Nanobody mutations at the interface with a Lysinibacillus YozE family protein

Target, the YozE family protein: MTFKKWIQQFINEDSPRGDLAVDVRDDAPFPNSKIYREIYDYLSRVGASELYMQSFYRAWKTYKGEIK

Starting nanobody (VHH): EVQLLESGGGLVQAGDSLRLSCAASGRSIQGRARGWFRQAPGKEREFVAAIKGIRGNTYYADSVKGRFTISRDNAKNTVYLQMNSLKPEDTAIYYCAANLRGSYDTVFIAEGYDYWGQGTQVTVSS

Backbone model:
Amino acid sequence: MTFKKWIQQFINEDSPRGDLAVDVRDDAPFPNSKIYREIYDYLSRVGASELYMQSFYRAWKTYKGEIK
Amino acid sequence: EVQLLESGGGLVQAGDSLRLSCAASGRSIQGRARGWFRQAPGKEREFVAAIKGIRGNTYYADSVKGRFTISRDNAKNTVYLQMNSLKPEDTAIYYCAANLRGSYDTVFIAEGYDYWGQGTQVTVSS
Repeated sequence: MTFKKWIQQFINEDSPRGDLAVDVRDDAPFPNSKIYREIYDYLSRVGASELYMQSFYRAWKTYKGEIK
Repeated sequence: EVQLLESGGGLVQAGDSLRLSCAASGRSIQGRARGWFRQAPGKEREFVAAIKGIRGNTYYADSVKGRFTISRDNAKNTVYLQMNSLKPEDTAIYYCAANLRGSYDTVFIAEGYDYWGQGTQVTVSS
């Protein structure tokens, strides 16, 4: 399961990862990837702020811990 | 929890420009839909402009296309409405709005937004 698919379960959560989930759902070019660097590079290229990147990193740590 | 605060309204003459700001506090909502609506006395609140998504797609009411520009500063969690060539019919209270958890997948109607600012008055004299 890619990060893009995994994050969708949080779409109703009132939290930074819930906000990210909705953003990812609405962003067709968002990388359908299991690779942190690919997603990070995409977010950096489209102008994600440092705070937005911190929200991504926290969600990524949970994703990595849940995917075997 | 998010709070929205508009600023930059005022009294100007027809043909002038103004720039409205909408700062969001609480957390980064960079990719969420942010919109501007306006309400003139005796009229219903109407859509003006919106910006949505990680890539920042923009949307405008026909009445403001070519005159108004919505933009954002992701580092400040702030959206802007640059209003050029202002007309007396642009006179209204301008509200910013955000859709964090709203049920509608549209930027064009007020029901698509679940957080609202208190509004800033823009008055354009002839």

Numbering runs sequentially along each chain, without an antibody scheme. All structures and binding effects here were predicted by computer, and none was measured in a lab.

The site combined an acidic stretch of the target (D14, D19, D23, D26, D27) with a less polar patch around V46, G47, A48 and Y52. The starting nanobody faced the aspartates with R27 and R32 from CDR1, K52 and R55 from CDR2, and R101 from CDR3. Its Q30 and I54 lay against the less polar patch, and framework residue N74 hydrogen-bonded to the backbone of target G47.

Each variant was built on, and compared with, the best design so far, called the template. Mutations always refer to the nanobody.

1. The first variant combined S28T in CDR1 with L100E and R101K in CDR3. S28 had grazed target D19, S49, L51 and Y52, L100 had no steady contact, and R101 lay against target D14 in a salt bridge. Together the mutations were expected to hurt, and they were dropped. No reliable binding pose emerged. An extra carboxylate near an acidic surface may have been unwelcome, or lysine may have paired less well with D14, but the effects could not be separated.

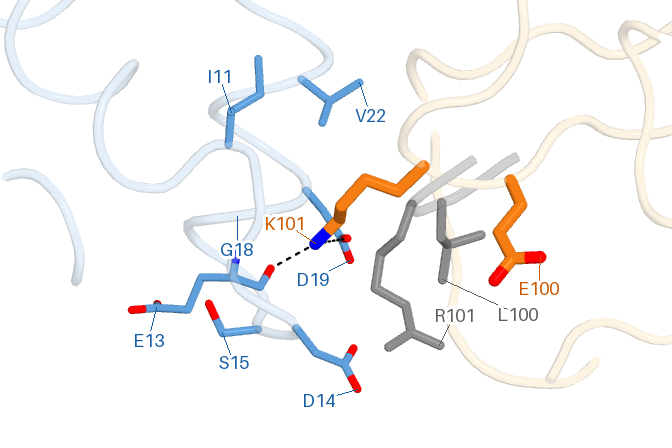
R101K and L100E near target D14, S15 and D19, with old side chains in gray, new ones in orange and target residues in blue. Dashes in these pictures mark polar contacts in a single prediction; a bond that most other predictions lack is treated as absent in the text.

2. I29V and G31F came next, both in CDR1. I29 had only brushed target D19, while G31 sat lightly against target D23 and Y52. The pair was predicted to destabilize the complex, so the template stayed. The nanobody could not be placed with confidence. Perhaps a phenyl ring did not fit where glycine had been, though trimming I29 could also have mattered.

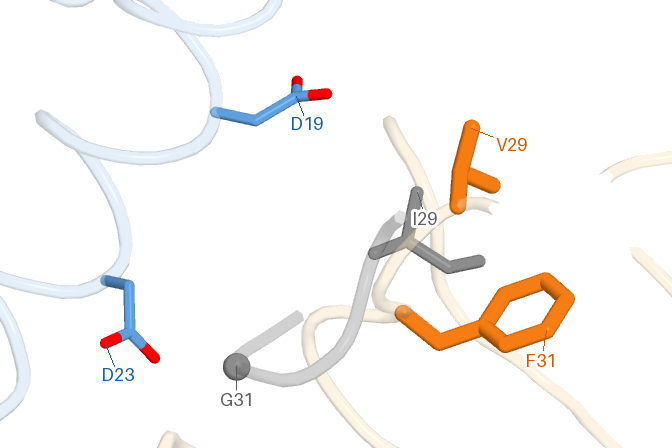
I29V and G31F, with target D19 and D23.

3. S28T was tested alone, adding a methyl group to the serine that skimmed target D19, S49, L51 and Y52. Predicted binding was essentially unchanged, and the mutation was not kept. T28 packed against target Y52, while nanobody R101 stopped packing on target D14, so a gain and a loss may have cancelled. This also suggested that the CDR3 mutations were the trouble in variant 1.

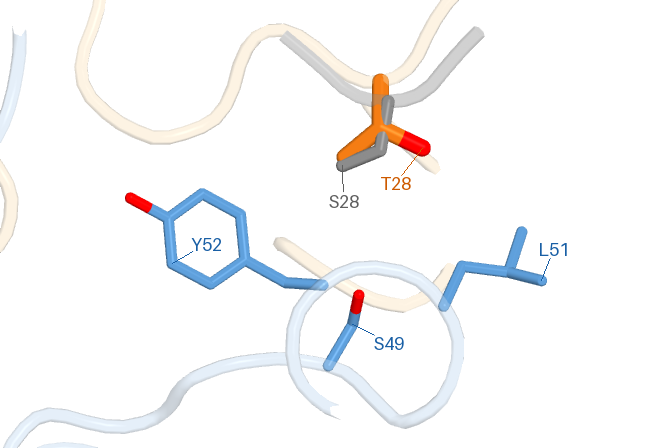
S28T beside target S49, L51 and Y52.

4. G31R put a long, positive side chain in place of the glycine lying close to target D23 and Y52. It was expected to hurt binding and was set aside. There was no dependable pose to inspect. Arginine would seem to suit a neighboring aspartate, so the likelier problem was a lack of room or the loss of glycine's backbone freedom.

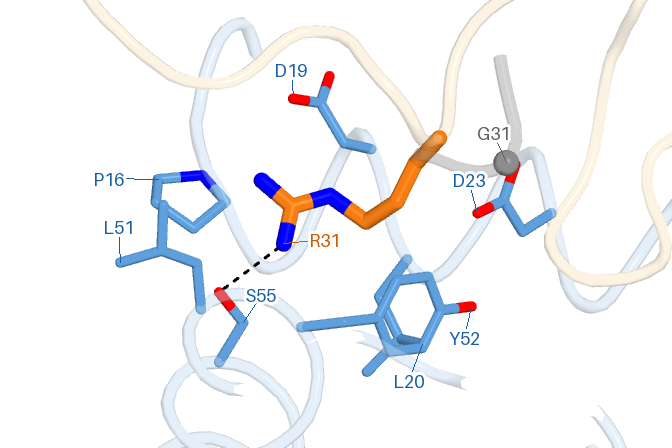
G31R among target residues including D19, D23, L51 and Y52.

5. G31D gave the same glycine, next to target D23 and Y52, a short acidic side chain. The prediction was a less stable complex, and G31 stayed. Again the pose was uncertain. Repulsion from D23 was possible, but with both charges faring poorly here, the simpler inference was that the position needed glycine's small size or flexibility.

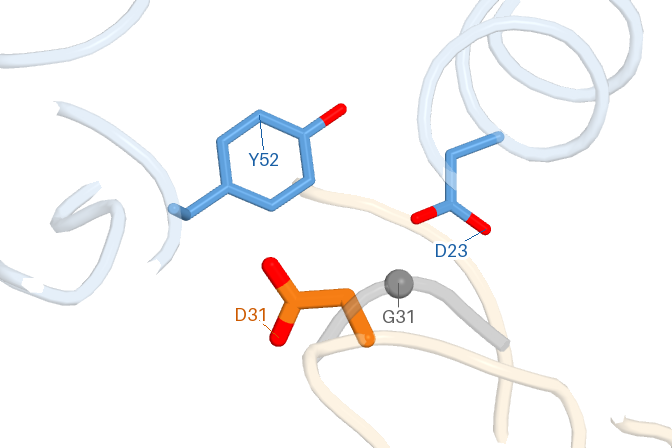
G31D with target D23 and Y52.

6. This variant carried R27E, I54G and R55S. R27 had formed salt bridges with target D14 and D19 and rested on S15 and P16. I54 had packed against target D23, D27, F30, L43 and V46, and R55 had paired with target D27 while leaning on P29 and V46. The set was predicted to destabilize the complex and was discarded. No convincing pose was found. Reversing one charge, removing another and deleting a hydrophobic side chain could each have contributed.

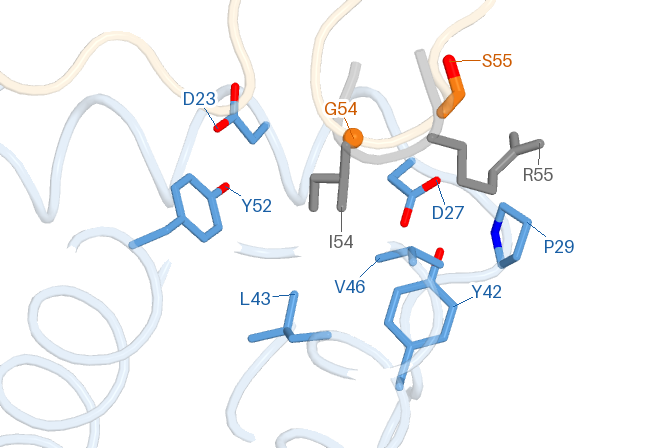
I54G and R55S laid onto the template's pose, near target D27, P29, L43 and V46.

7. Q30F in CDR1 was joined by N99R and G102A in CDR3. Q30 had hydrogen-bonded to the backbone of target G47 and S49 and packed on A48 and Y52, whereas N99 and G102 had no steady contacts. These mutations were expected to help, and the variant became the template. The new F30 lay across target V46, G47, A48 and Y52, A102 touched target I11, and R99 found no regular partner. Nanobody R32 switched its salt bridge from target D23 to D19, I54 reached target Y42, S103 made a backbone hydrogen bond to target R25, and R101 no longer packed on target D14. A ring covering the less polar patch plausibly outweighed the lost glutamine hydrogen bonds, although Q30F was never tested alone.

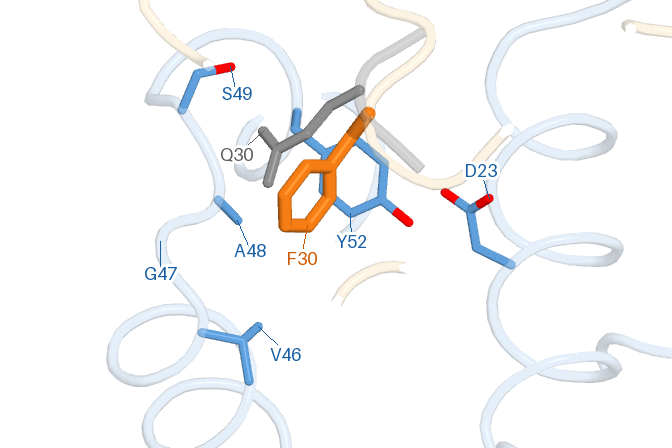
Q30F with target V46, G47, A48, S49 and Y52.

8. T106D and F108Y altered two CDR3 residues that had no lasting contact with the target. The pair was predicted to stabilize the complex and was carried forward into the template. Neither new side chain made a steady contact, and the bond from nanobody S103 to target R25 disappeared. The contacts did not explain the gain; an effect on the loop's own shape was one possibility.

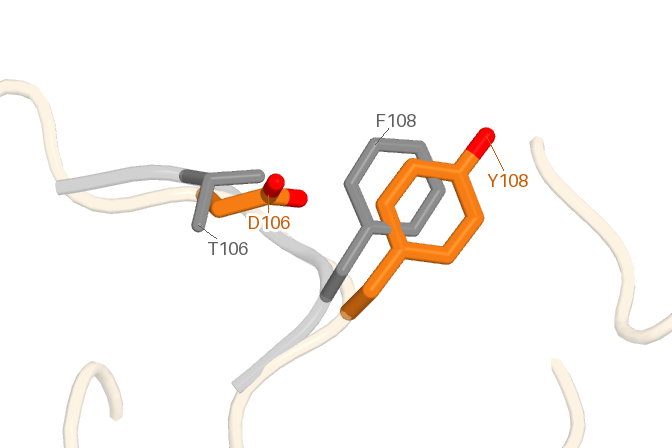
T106D and F108Y, with no target residue close enough to be drawn.

9. R27S, I29P and Y104A were made together. In this template R27 formed salt bridges with target D14 and D19 and touched S15, I29 grazed target D19, and Y104 packed on target R25. The combination was expected to hurt and was not retained. S27 and A104 had no steady contacts, P29 still grazed D19, and nanobody F30 came away from target V46, G47 and A48. CDR2 gained contacts, with K52 pairing with target D26, I54 meeting target F30 and R55 packing on target D27. These apparently did not make up for the losses in the other loops.

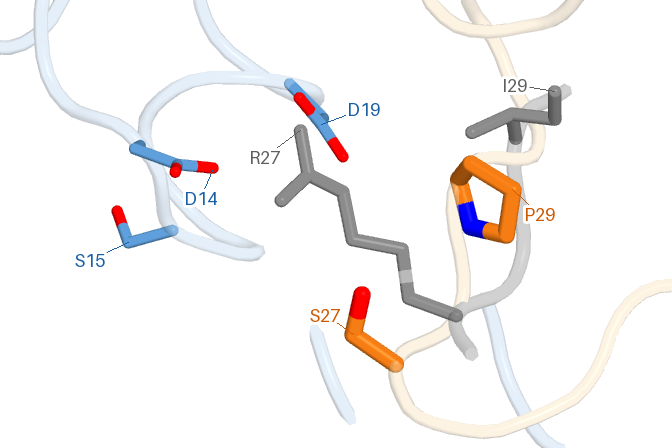
R27S and I29P near target D14, S15 and D19.

10. R27N, G31D and R32K all fell in CDR1. R27 had paired with target D14 and D19, and G31 had a backbone hydrogen bond to target D23. R32 had one to D23 as well, besides a salt bridge to D19 and packing on V22. A large destabilization was predicted, and the template was kept. The variant had no trustworthy pose. G31D had already been unfavorable alone, and replacing both arginines probably weakened the loop's hold on the aspartates further.

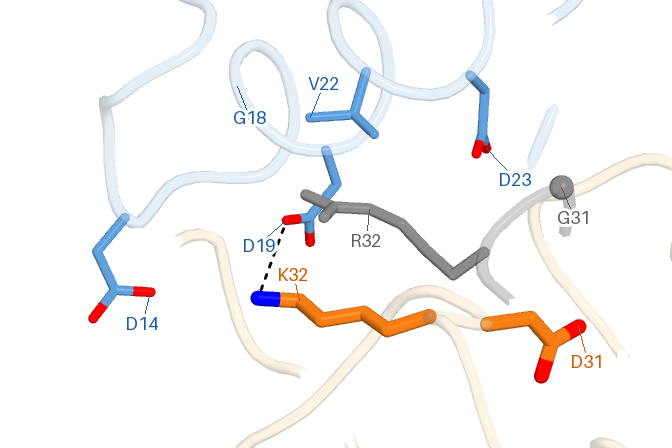
R32K and G31D with target D19, V22 and D23.

11. The next variant brought together F30H, R32M and A102D. F30 had covered target V46, G47, A48 and Y52, R32 had engaged target D19, V22 and D23, and A102 now had a backbone hydrogen bond to target R25. The mutations were expected to hurt badly, and none was kept. With no reliable pose, the reasons were guesses: histidine is more polar than phenylalanine, methionine cannot form a salt bridge, and aspartate adds charge against an already acidic face.

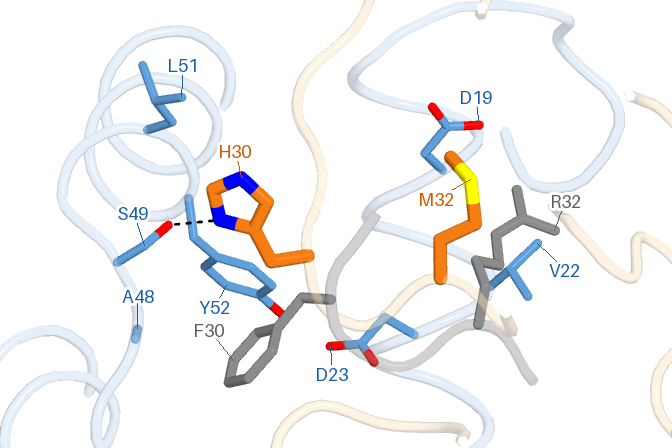
F30H and R32M near target D19, V22, D23, A48 and Y52.

12. R32K and A102D were then paired. R32 had held target D19, V22 and D23, and A102 had bonded through its backbone to target R25. The complex was predicted to be far less stable, so the template stood. No pose could be assigned confidently. Keeping a positive charge at 32 was not enough in this pairing. Lysine may have lacked arginine's reach and broad hydrogen-bonding group, or D102 may have been repelled by the target's aspartates despite the nearby R25.

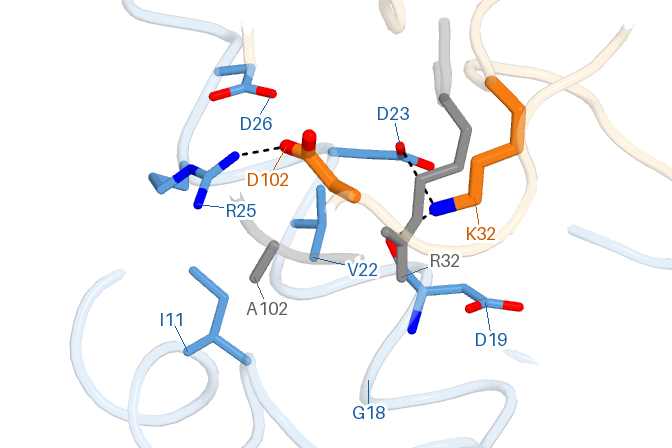
R32K and A102D with target D19, V22, D23, R25 and D26.

13. G31N, K52L and Y104H changed one residue in each CDR. G31 had its backbone bond to target D23, K52 only just reached target D26, and Y104 rested on target R25. This set was expected to hurt considerably and was abandoned. Its pose was unresolved. The result fitted the earlier substitutions of G31, but losing the lysine's charge or the tyrosine's packing could also have counted.

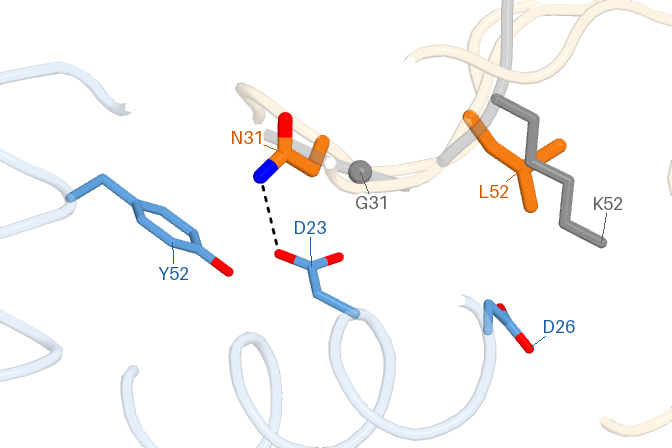
G31N and K52L with target D23, D26 and Y52.

14. I29L moved a methyl branch on a residue that made only glancing contact with target D19. It was predicted to destabilize the complex strongly, and isoleucine stayed. L29 had no steady target contact, and nanobody R32 regained its salt bridge to target D23. Those changes hardly explained so large a drop. I29 may have supported the shape of CDR1, which would also fit the variants containing valine or proline there.

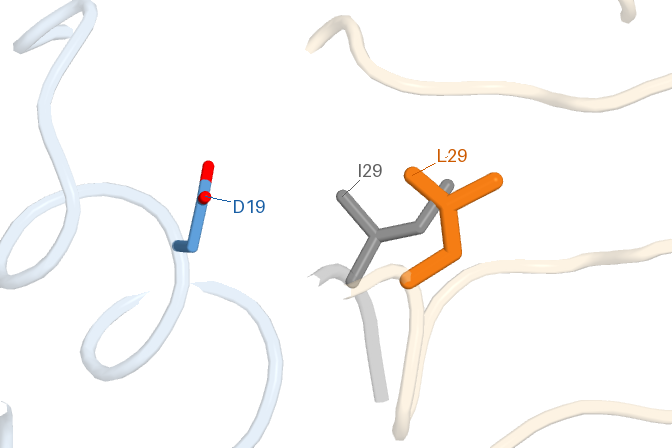
I29L and target D19.

15. S28D replaced a serine that, in this template, hydrogen-bonded to target S49 and packed on L51. The mutation was expected to hurt and was left out. D28 kept the bond to S49 but not the packing. A likely cost was placing a negative charge beside nonpolar side chains on an acidic target.

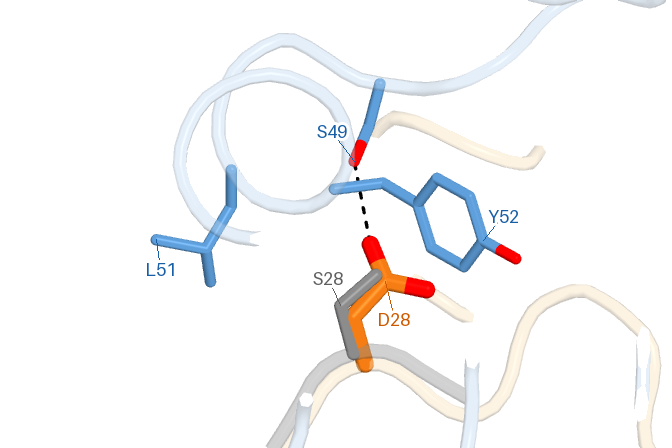
S28D next to target S49, L51 and Y52.

16. S28T was tried on the current template, where S28 bonded to target S49 and lay against L51. It was predicted to stabilize the complex and was adopted. T28 gave up those contacts and packed on target Y52, presumably helped by its methyl group. The same mutation had been neutral in variant 3, so its value seemed to depend on the intervening changes, perhaps on F30 sharing that tyrosine.

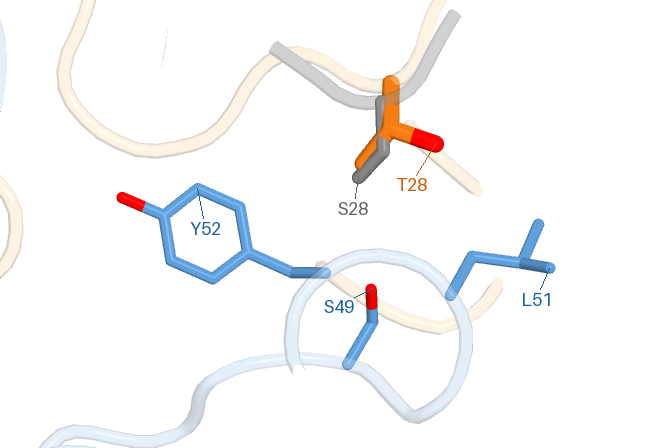
S28T with target S49, L51 and Y52.

Variant 16 was the best overall, carrying S28T, Q30F, N99R, G102A, T106D and F108Y. It was predicted to bind far better than the starting nanobody, with a confidently modelled interface.

Final nanobody: EVQLLESGGGLVQAGDSLRLSCAASGRTIFGRARGWFRQAPGKEREFVAAIKGIRGNTYYADSVKGRFTISRDNAKNTVYLQMNSLKPEDTAIYYCAARLRASYDDVYIAEGYDYWGQGTQVTVSS

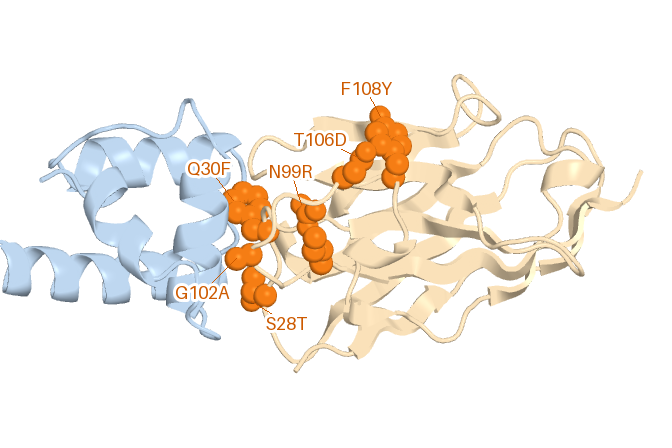
The whole final complex, with the target in pale blue, the nanobody in pale orange and the side chains that differ from the start as orange spheres.

For this target, the predictions favored arginines facing the aspartates: nanobody R27 against target D14 and D19, R32 against D19, and R55 against D27. On the less polar patch they favored nonpolar packing, with nanobody F30 over target V46, G47, A48 and Y52, T28 on Y52, and I54 against Y42 and V46. Backbone hydrogen bonds completed the interface, linking nanobody G31 and R32 to target D23, N74 to G47, and A102 to R25, where Y104 also packed. Most of these positions were changed only in groups, so their individual shares remained uncertain.

The clearest things to avoid, each predicted to hurt on its own, were arginine or aspartate in place of G31, leucine in place of I29, and aspartate at 28. Variants that removed the interface arginines or added acidic residues at 100 or 102 also fared poorly, although aspartate was accommodated at 106, away from the target. The favored binder was positive toward the aspartates, hydrophobic around target V46 and Y52, and left I29 and G31 intact.